Side-chain swaps in a nanobody against an NfeD-like domain

The target was an NfeD-like C-terminal domain-containing protein from Gammaproteobacteria. The site lay mostly on its beta strands and neighboring loops, where hydrophobic and aromatic side chains mixed with charged ones.

Target sequence: MLFRIIELTQGNLNNNHLYLSSIIDLFPADSIGGPNESELGAQLEIHCGIAEPILTDIAGDKKIFRKRSWVGDFFQSHSLSAGNRIIIEKTGINRYHIYPVRA

Starting nanobody sequence: QVQLVESGGGLVQAGGSLRLSCAASGIIFNIEGEAWYRQDPGKQRALVARINVFIGNEYDDSVKGRFTISRDNAKNTVHLQMNSLKPEDTAVYYCNALDIEEERMYWGQGTQVTVSS

Co-folded model of the target and the binder:
Amino acid sequence: MLFRIIELTQGNLNNNHLYLSSIIDLFPADSIGGPNESELGAQLEIHCGIAEPILTDIAGDKKIFRKRSWVGDFFQSHSLSAGNRIIIEKTGINRYHIYPVRA
Amino acid sequence: QVQLVESGGGLVQAGGSLRLSCAASGIIFNIEGEAWYRQDPGKQRALVARINVFIGNEYDDSVKGRFTISRDNAKNTVHLQMNSLKPEDTAVYYCNALDIEEERMYWGQGTQVTVSS
């Protein structure tokens, strides 16, 4: 299946994290790197409606996107709050689109 | 049951235009985000265009400015207007819809677009 849904928690919002453990099978195994930047996995191209696509792997310890500065911007730009849902869709080889579910 | 029925594909000369249509039938209450994908032989399907009411419609870089996705809610139909077609646009095009509540994707059977030089 080419997409997954995440229901946002206050923890996601407070930490600017998207926790990927429950949906890790959507991503290529080689995109999961080690705990730090010396052990990068294959880079994913993330399109989330912010001007430039994000290039990032998945940090293997917490199962989050390693680059996180965009996550807060994404939450703010769409006025997201706890209980809102987002879609993560695989749209090509190592390419993903992330966007809110219509209320 | 949900069905997606595609039409509008065919053979066209480079520089020409085609309009693909996708008519949906069945219960669409939980279906959100209609899209067009393409598939080249031996490759994974790749997004061409997606309707998104929150972040605006999304397009692959190779088609921006040439293709336009739109939806006619009264007819429950999605269109892909394909202008300035190039031989590289030759592929099977698939209509796609997401059902968020059932966590399911629906696909049409595909329509061939062939652009001759």

Every structure and binding outcome described here was computed, and none was measured. Residues are numbered sequentially along each chain, without an antibody numbering scheme. Each mutant carried one swap in the nanobody and was compared with the best design so far, initially the starting sequence.

The predicted outcome of Ile100Val, in CDR3, was no real change in binding. Isoleucine had rested against the target's Ile5, Ile87 and Val101, whereas valine, one carbon smaller, kept only Val101. The reduced contact carried no evident cost, but the swap was not adopted.

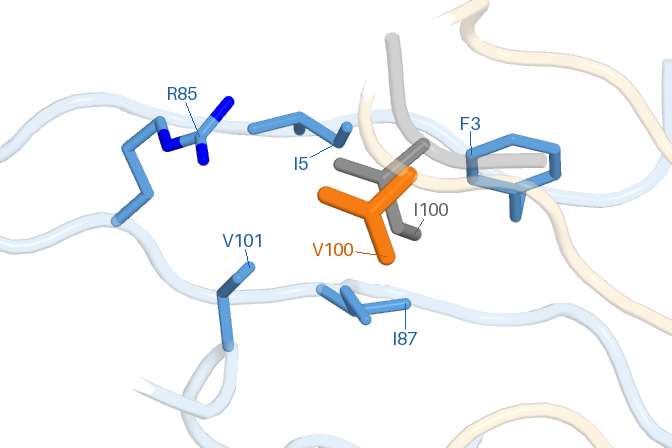
Ile100Val near target Ile5, Ile87 and Val101, with the old side chain in gray, the new one in orange and target residues in blue. Here and below, any dashes link polar atoms that lie close in one sampled model; the text counts only contacts that most of the models share.

The Glu103Tyr variant, also in CDR3, showed essentially unchanged binding in the prediction. Glutamate had only grazed the target's Met1, Phe3 and Ile5, while tyrosine lay against Phe3 and Ile5. Elsewhere, binder Glu34 gained a salt bridge to target Arg102, but binder Asn52 and Glu58 left target Tyr99 and His97. Gains and losses may have cancelled, and Glu103 stayed.

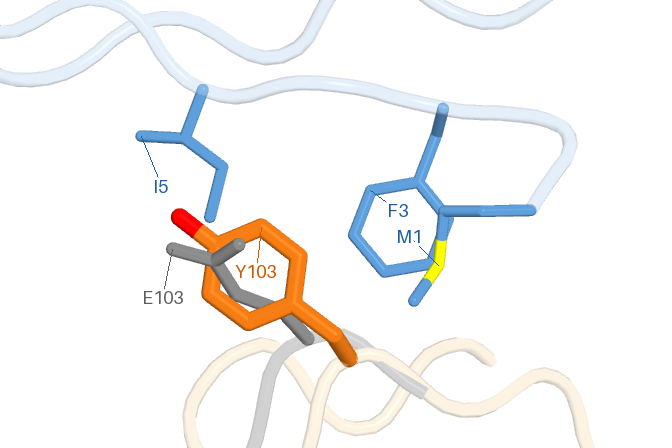
Glu103Tyr with target Met1, Phe3 and Ile5.

For Val53Gln, in CDR2, the computed change in binding was negligible. Both side chains leaned on the target's Arg102. Binder Glu58 picked up a salt bridge to target Arg95, while the framework residues Tyr37 and Leu47 lost hydrogen bonds to target Glu89 and Thr91. With no net benefit, valine was retained.

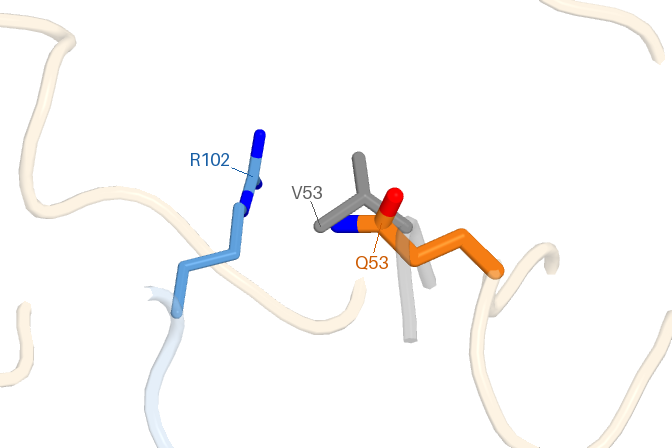
Val53Gln beside target Arg102.

With Glu103Phe in place, predicted binding fell. The mutant could not be placed reliably on the target, so there were no new contacts to compare with glutamate's light touch. Phenylalanine lacks only the hydroxyl of the tolerated tyrosine, which hinted that this position preferred some polarity.

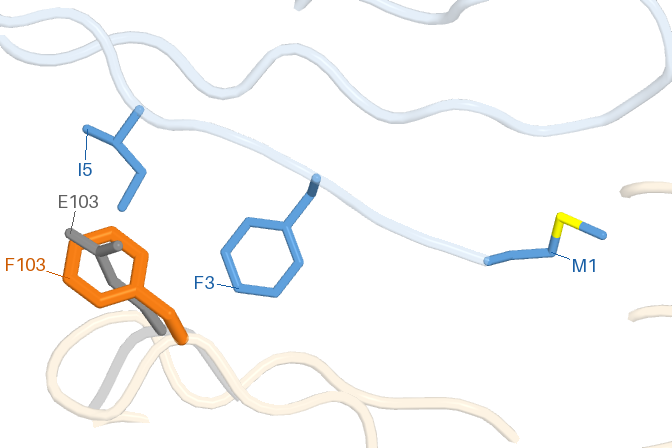
Glu103Phe with target Met1, Phe3 and Ile5.

The outcome of Asn52Arg, in CDR2, was a predicted loss of binding. Asparagine had sat against the target's Tyr99, and the arginine mutant yielded no trustworthy complex. A long, charged side chain may have been hard to fit there, although no contacts were available to confirm it.

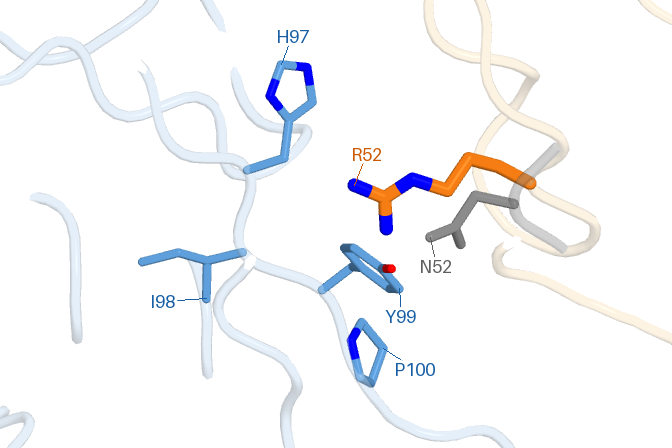
Asn52Arg near target His97, Ile98, Tyr99 and Pro100.

The Val53Asp variant showed reduced binding in the model. Valine had touched the target's Arg102, so an acid might have seemed a natural partner, yet no dependable binding arrangement emerged. Since neutral glutamine had been tolerated, the charge or shorter reach of aspartate was a likelier problem than polarity itself.

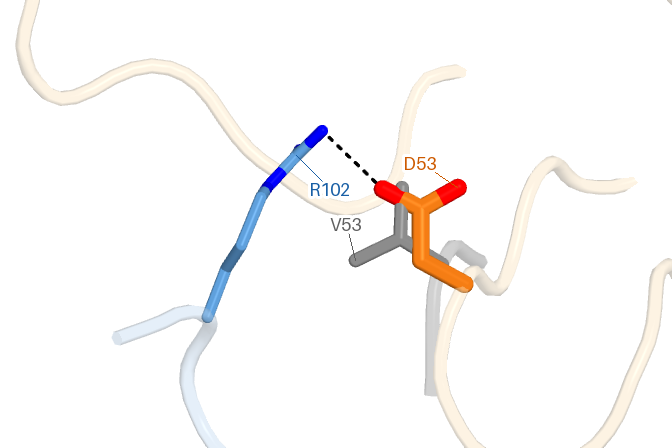
Val53Asp beside target Arg102.

For Glu58Tyr, in CDR2, the computed change was an increase in binding. Both residues lay against the target's His97, and binder Trp107 lost its contact with target Leu2. An aromatic ring offers a histidine a broader, flatter surface than glutamate does, which plausibly explained the gain. This mutant became the best design so far.

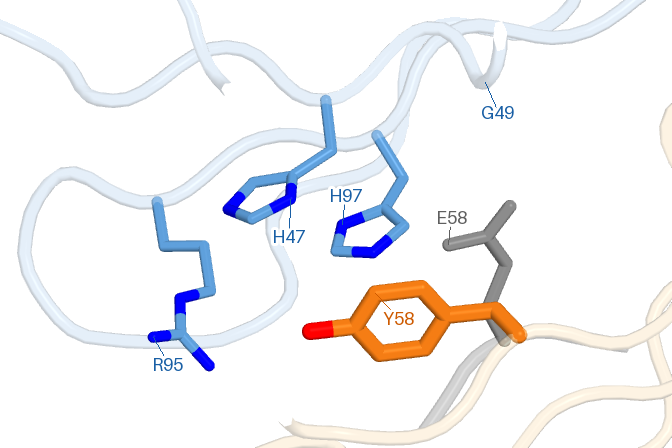
Glu58Tyr among target His47, Gly49, Arg95 and His97.

With Ile100Val in place, now alongside Tyr58, predicted binding rose. In this background isoleucine had reached only the target's Ile87, whereas valine met both Ile87 and Val101. The smaller side chain apparently fitted this hydrophobic patch better once Tyr58 was present, a reminder that the effect of a swap can depend on the rest of the sequence. Val100 was carried forward with Tyr58.

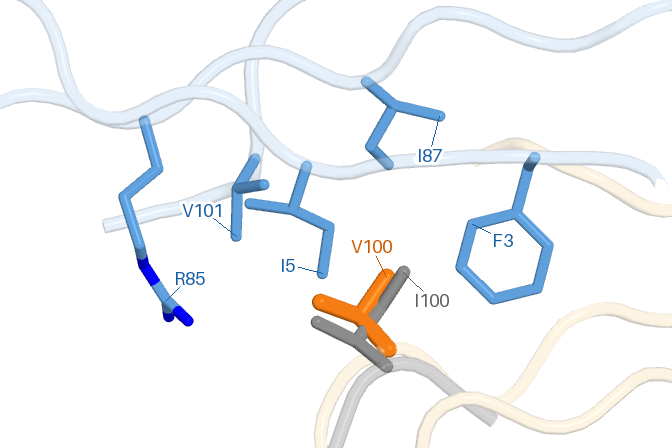
Ile100Val with target Phe3, Ile5, Arg85, Ile87 and Val101.

The outcome of Ile55Thr, in CDR2, was a large predicted loss of binding. Isoleucine had nestled against the target's Cys48, Gly49, His97 and Tyr99, but threonine touched only His78. Binder Phe54 also left target Tyr99, and binder Tyr58 lost its contact with target His47 and its hydrogen bond to Arg95. New framework contacts did not compensate. The small, polar side chain probably could not fill the space that anchored this loop.

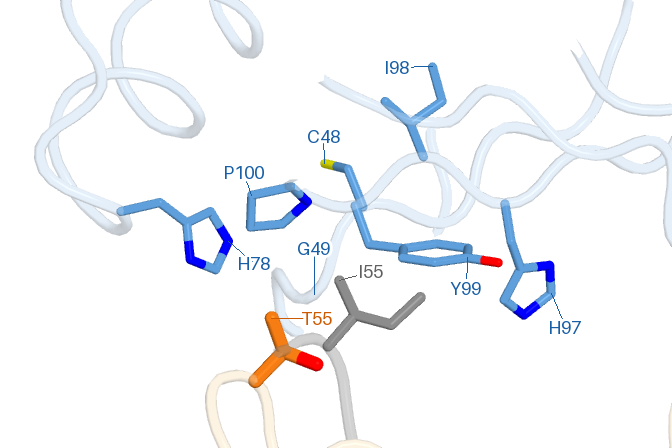
Ile55Thr among target Cys48, Gly49, His78, His97 and Tyr99.

The Ile55Leu variant showed about the same modelled binding. Leucine kept the target's Cys48, His97 and Tyr99, giving up only Gly49. Set beside threonine, this suggested that hydrophobic bulk mattered more here than the exact branching. Isoleucine remained in the design.

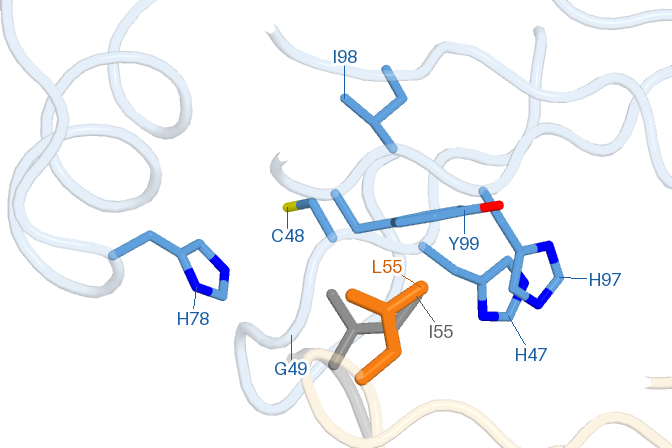
Ile55Leu among target Cys48, Gly49, His97 and Tyr99.

For Tyr58Asp, the computed change was a decrease in binding. In the best design so far, tyrosine lay against the target's His47, Arg95 and His97 and hydrogen-bonded to Arg95. Aspartate formed a salt bridge with Arg95 and a hydrogen bond with His97, but did not reach His47. These polar links seemed a poor exchange for the ring's broad coverage.

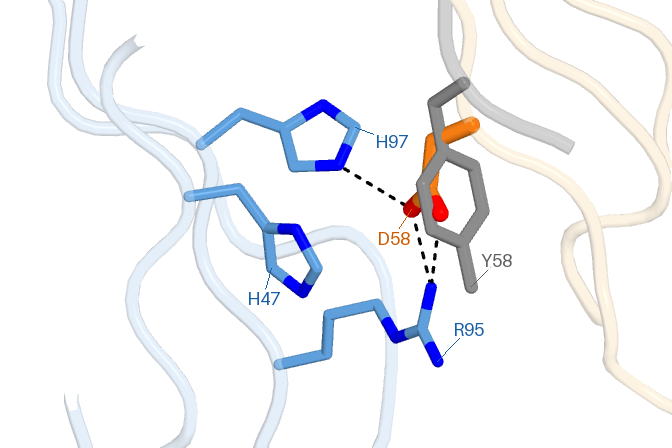
Tyr58Asp with target His47, Arg95 and His97.

With Asn52Met in place, predicted binding fell sharply. Methionine still touched the target's Tyr99, as asparagine had, but binder Phe54 lost target Tyr99 and Pro100, and binder Ile55 lost Cys48 while picking up His78. The longer side chain may have displaced its CDR2 neighbors, at a cost that a new salt bridge from binder Asp60 to target Arg95 did not cover.

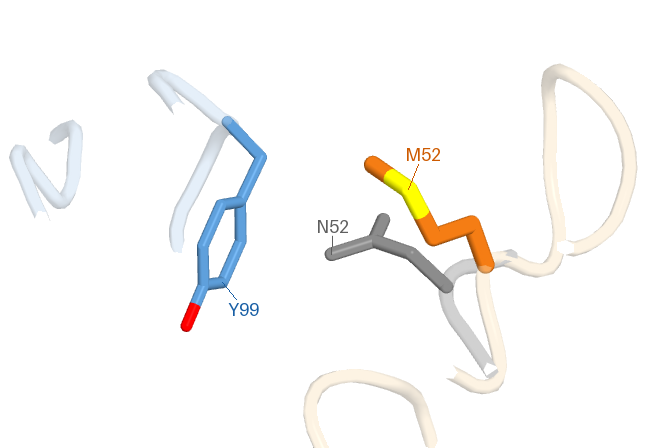
Asn52Met beside target Tyr99.

The predicted outcome of Tyr58Asn was a loss of binding. Asparagine touched and hydrogen-bonded to the target's His97 but gave up His47 and Arg95. Binder Phe54 and Ile55 also lost some of their packing, while the framework gained polar contacts. Because a neutral amide and an acid had both fallen short, the missing ring was a better explanation than charge.

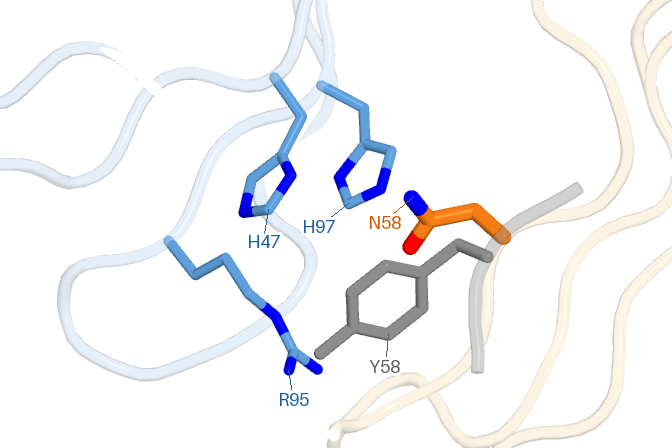
Tyr58Asn with target His47, Arg95 and His97.

The Asn52Asp variant showed weaker computed binding. Aspartate is nearly the size of asparagine, yet it scarcely reached the target's Tyr99. Binder Phe54 lost Tyr99 too, and binder Ile55 lost target Cys48 and His97, although new polar links formed to Arg102 and Glu89. Taken with arginine and methionine, this suggested that position 52 needed to be both compact and uncharged.

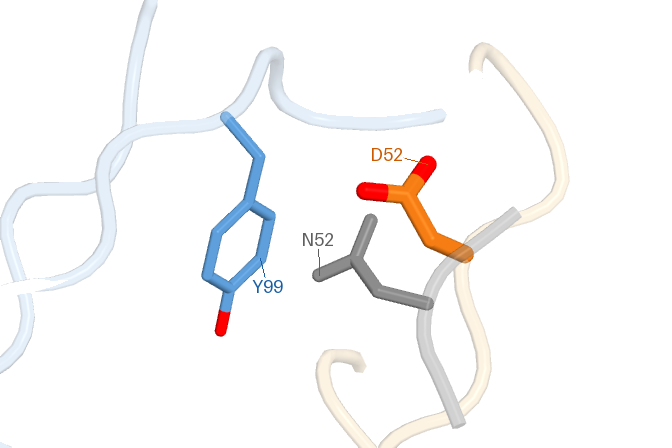
Asn52Asp beside target Tyr99.

For Glu32Asn, in CDR1, the predicted change in binding was a decrease. Both side chains touched the target's Tyr99, and the only loss was between binder Leu98 and target Glu89. Removing a negative charge near target Arg102 might have contributed, but the contacts did not clearly explain the result.

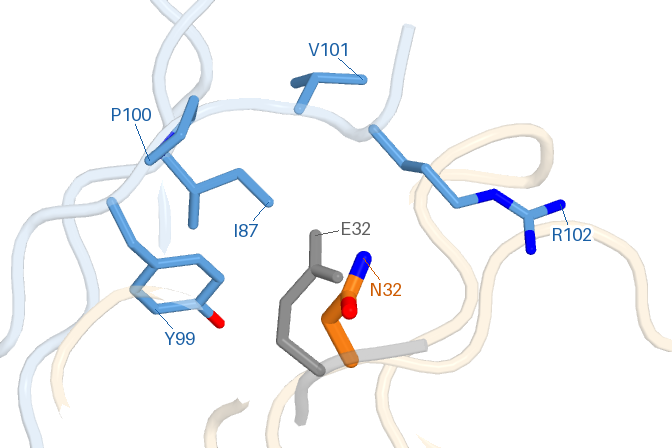
Glu32Asn with target Ile87, Tyr99 and Arg102.

With Phe29Ser in place, also in CDR1, predicted binding rose. Neither residue made a lasting contact with the target, so the interface offered no direct explanation. Replacing a bulky ring with a small polar group may have altered how the loop sat. Ser29 joined Tyr58 and Val100 in the best design so far.

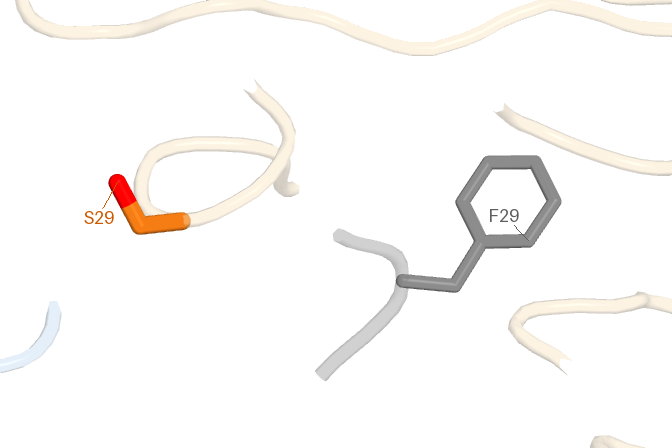
Phe29Ser, with the old binder laid onto the new pose and no target residue close enough to be drawn.

The outcome of Leu98Lys, in CDR3, was a large predicted loss of binding. Leucine had rested on the target's Phe3 and Glu89, and the lysine mutant gave no credible complex. Lysine could in principle have paired with Glu89, but putting a charge in place of the hydrophobic partner of Phe3 probably cost more. Leucine was kept.

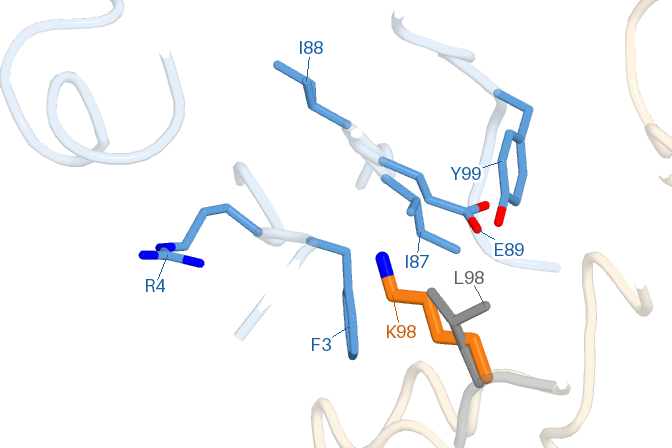
Leu98Lys, laid onto the earlier design's pose, near target Phe3, Ile87, Glu89 and Tyr99.

The best design overall was Phe29Ser/Glu58Tyr/Ile100Val. It was predicted to bind far better than the starting nanobody, although confidence in its modelled interface was only moderate.

Final nanobody sequence: QVQLVESGGGLVQAGGSLRLSCAASGIISNIEGEAWYRQDPGKQRALVARINVFIGNYYDDSVKGRFTISRDNAKNTVHLQMNSLKPEDTAVYYCNALDVEEERMYWGQGTQVTVSS

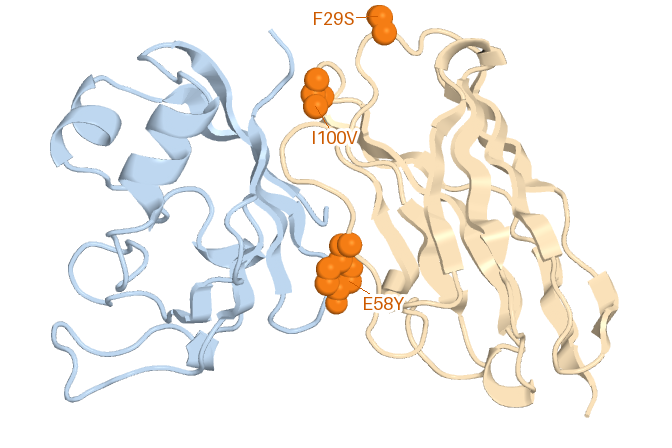
The final complex, with the target in pale blue, the binder in pale orange and the side chains that differ from the start as orange spheres.

The predictions favored a binder that covered the target's His97 and Tyr99 closely with CDR2. That meant a tyrosine at binder position 58, spanning target His47, Arg95 and His97, a bulky aliphatic residue such as isoleucine or leucine at 55, and a compact, neutral asparagine at 52. In CDR3 they favored leucine at 98 against target Phe3 and, with Tyr58 present, valine at 100 against Ile87 and Val101. In CDR1 they preferred glutamate at 32, which paired with target Arg102 in the final model, and serine at 29, away from the interface. Salt bridges from binder Arg50 to target Glu89 and from binder Glu101 to target Arg85 completed the site, though neither binder residue was varied.

The predictions argued against small polar residues at 55 or 58, long or charged ones at 52, aspartate at 53, lysine at 98 and phenylalanine at 103. Across these models, a nearby opposite charge on the target was not reason enough to introduce a charged side chain, and added hydrogen bonds or salt bridges did not make up for lost packing in CDR2.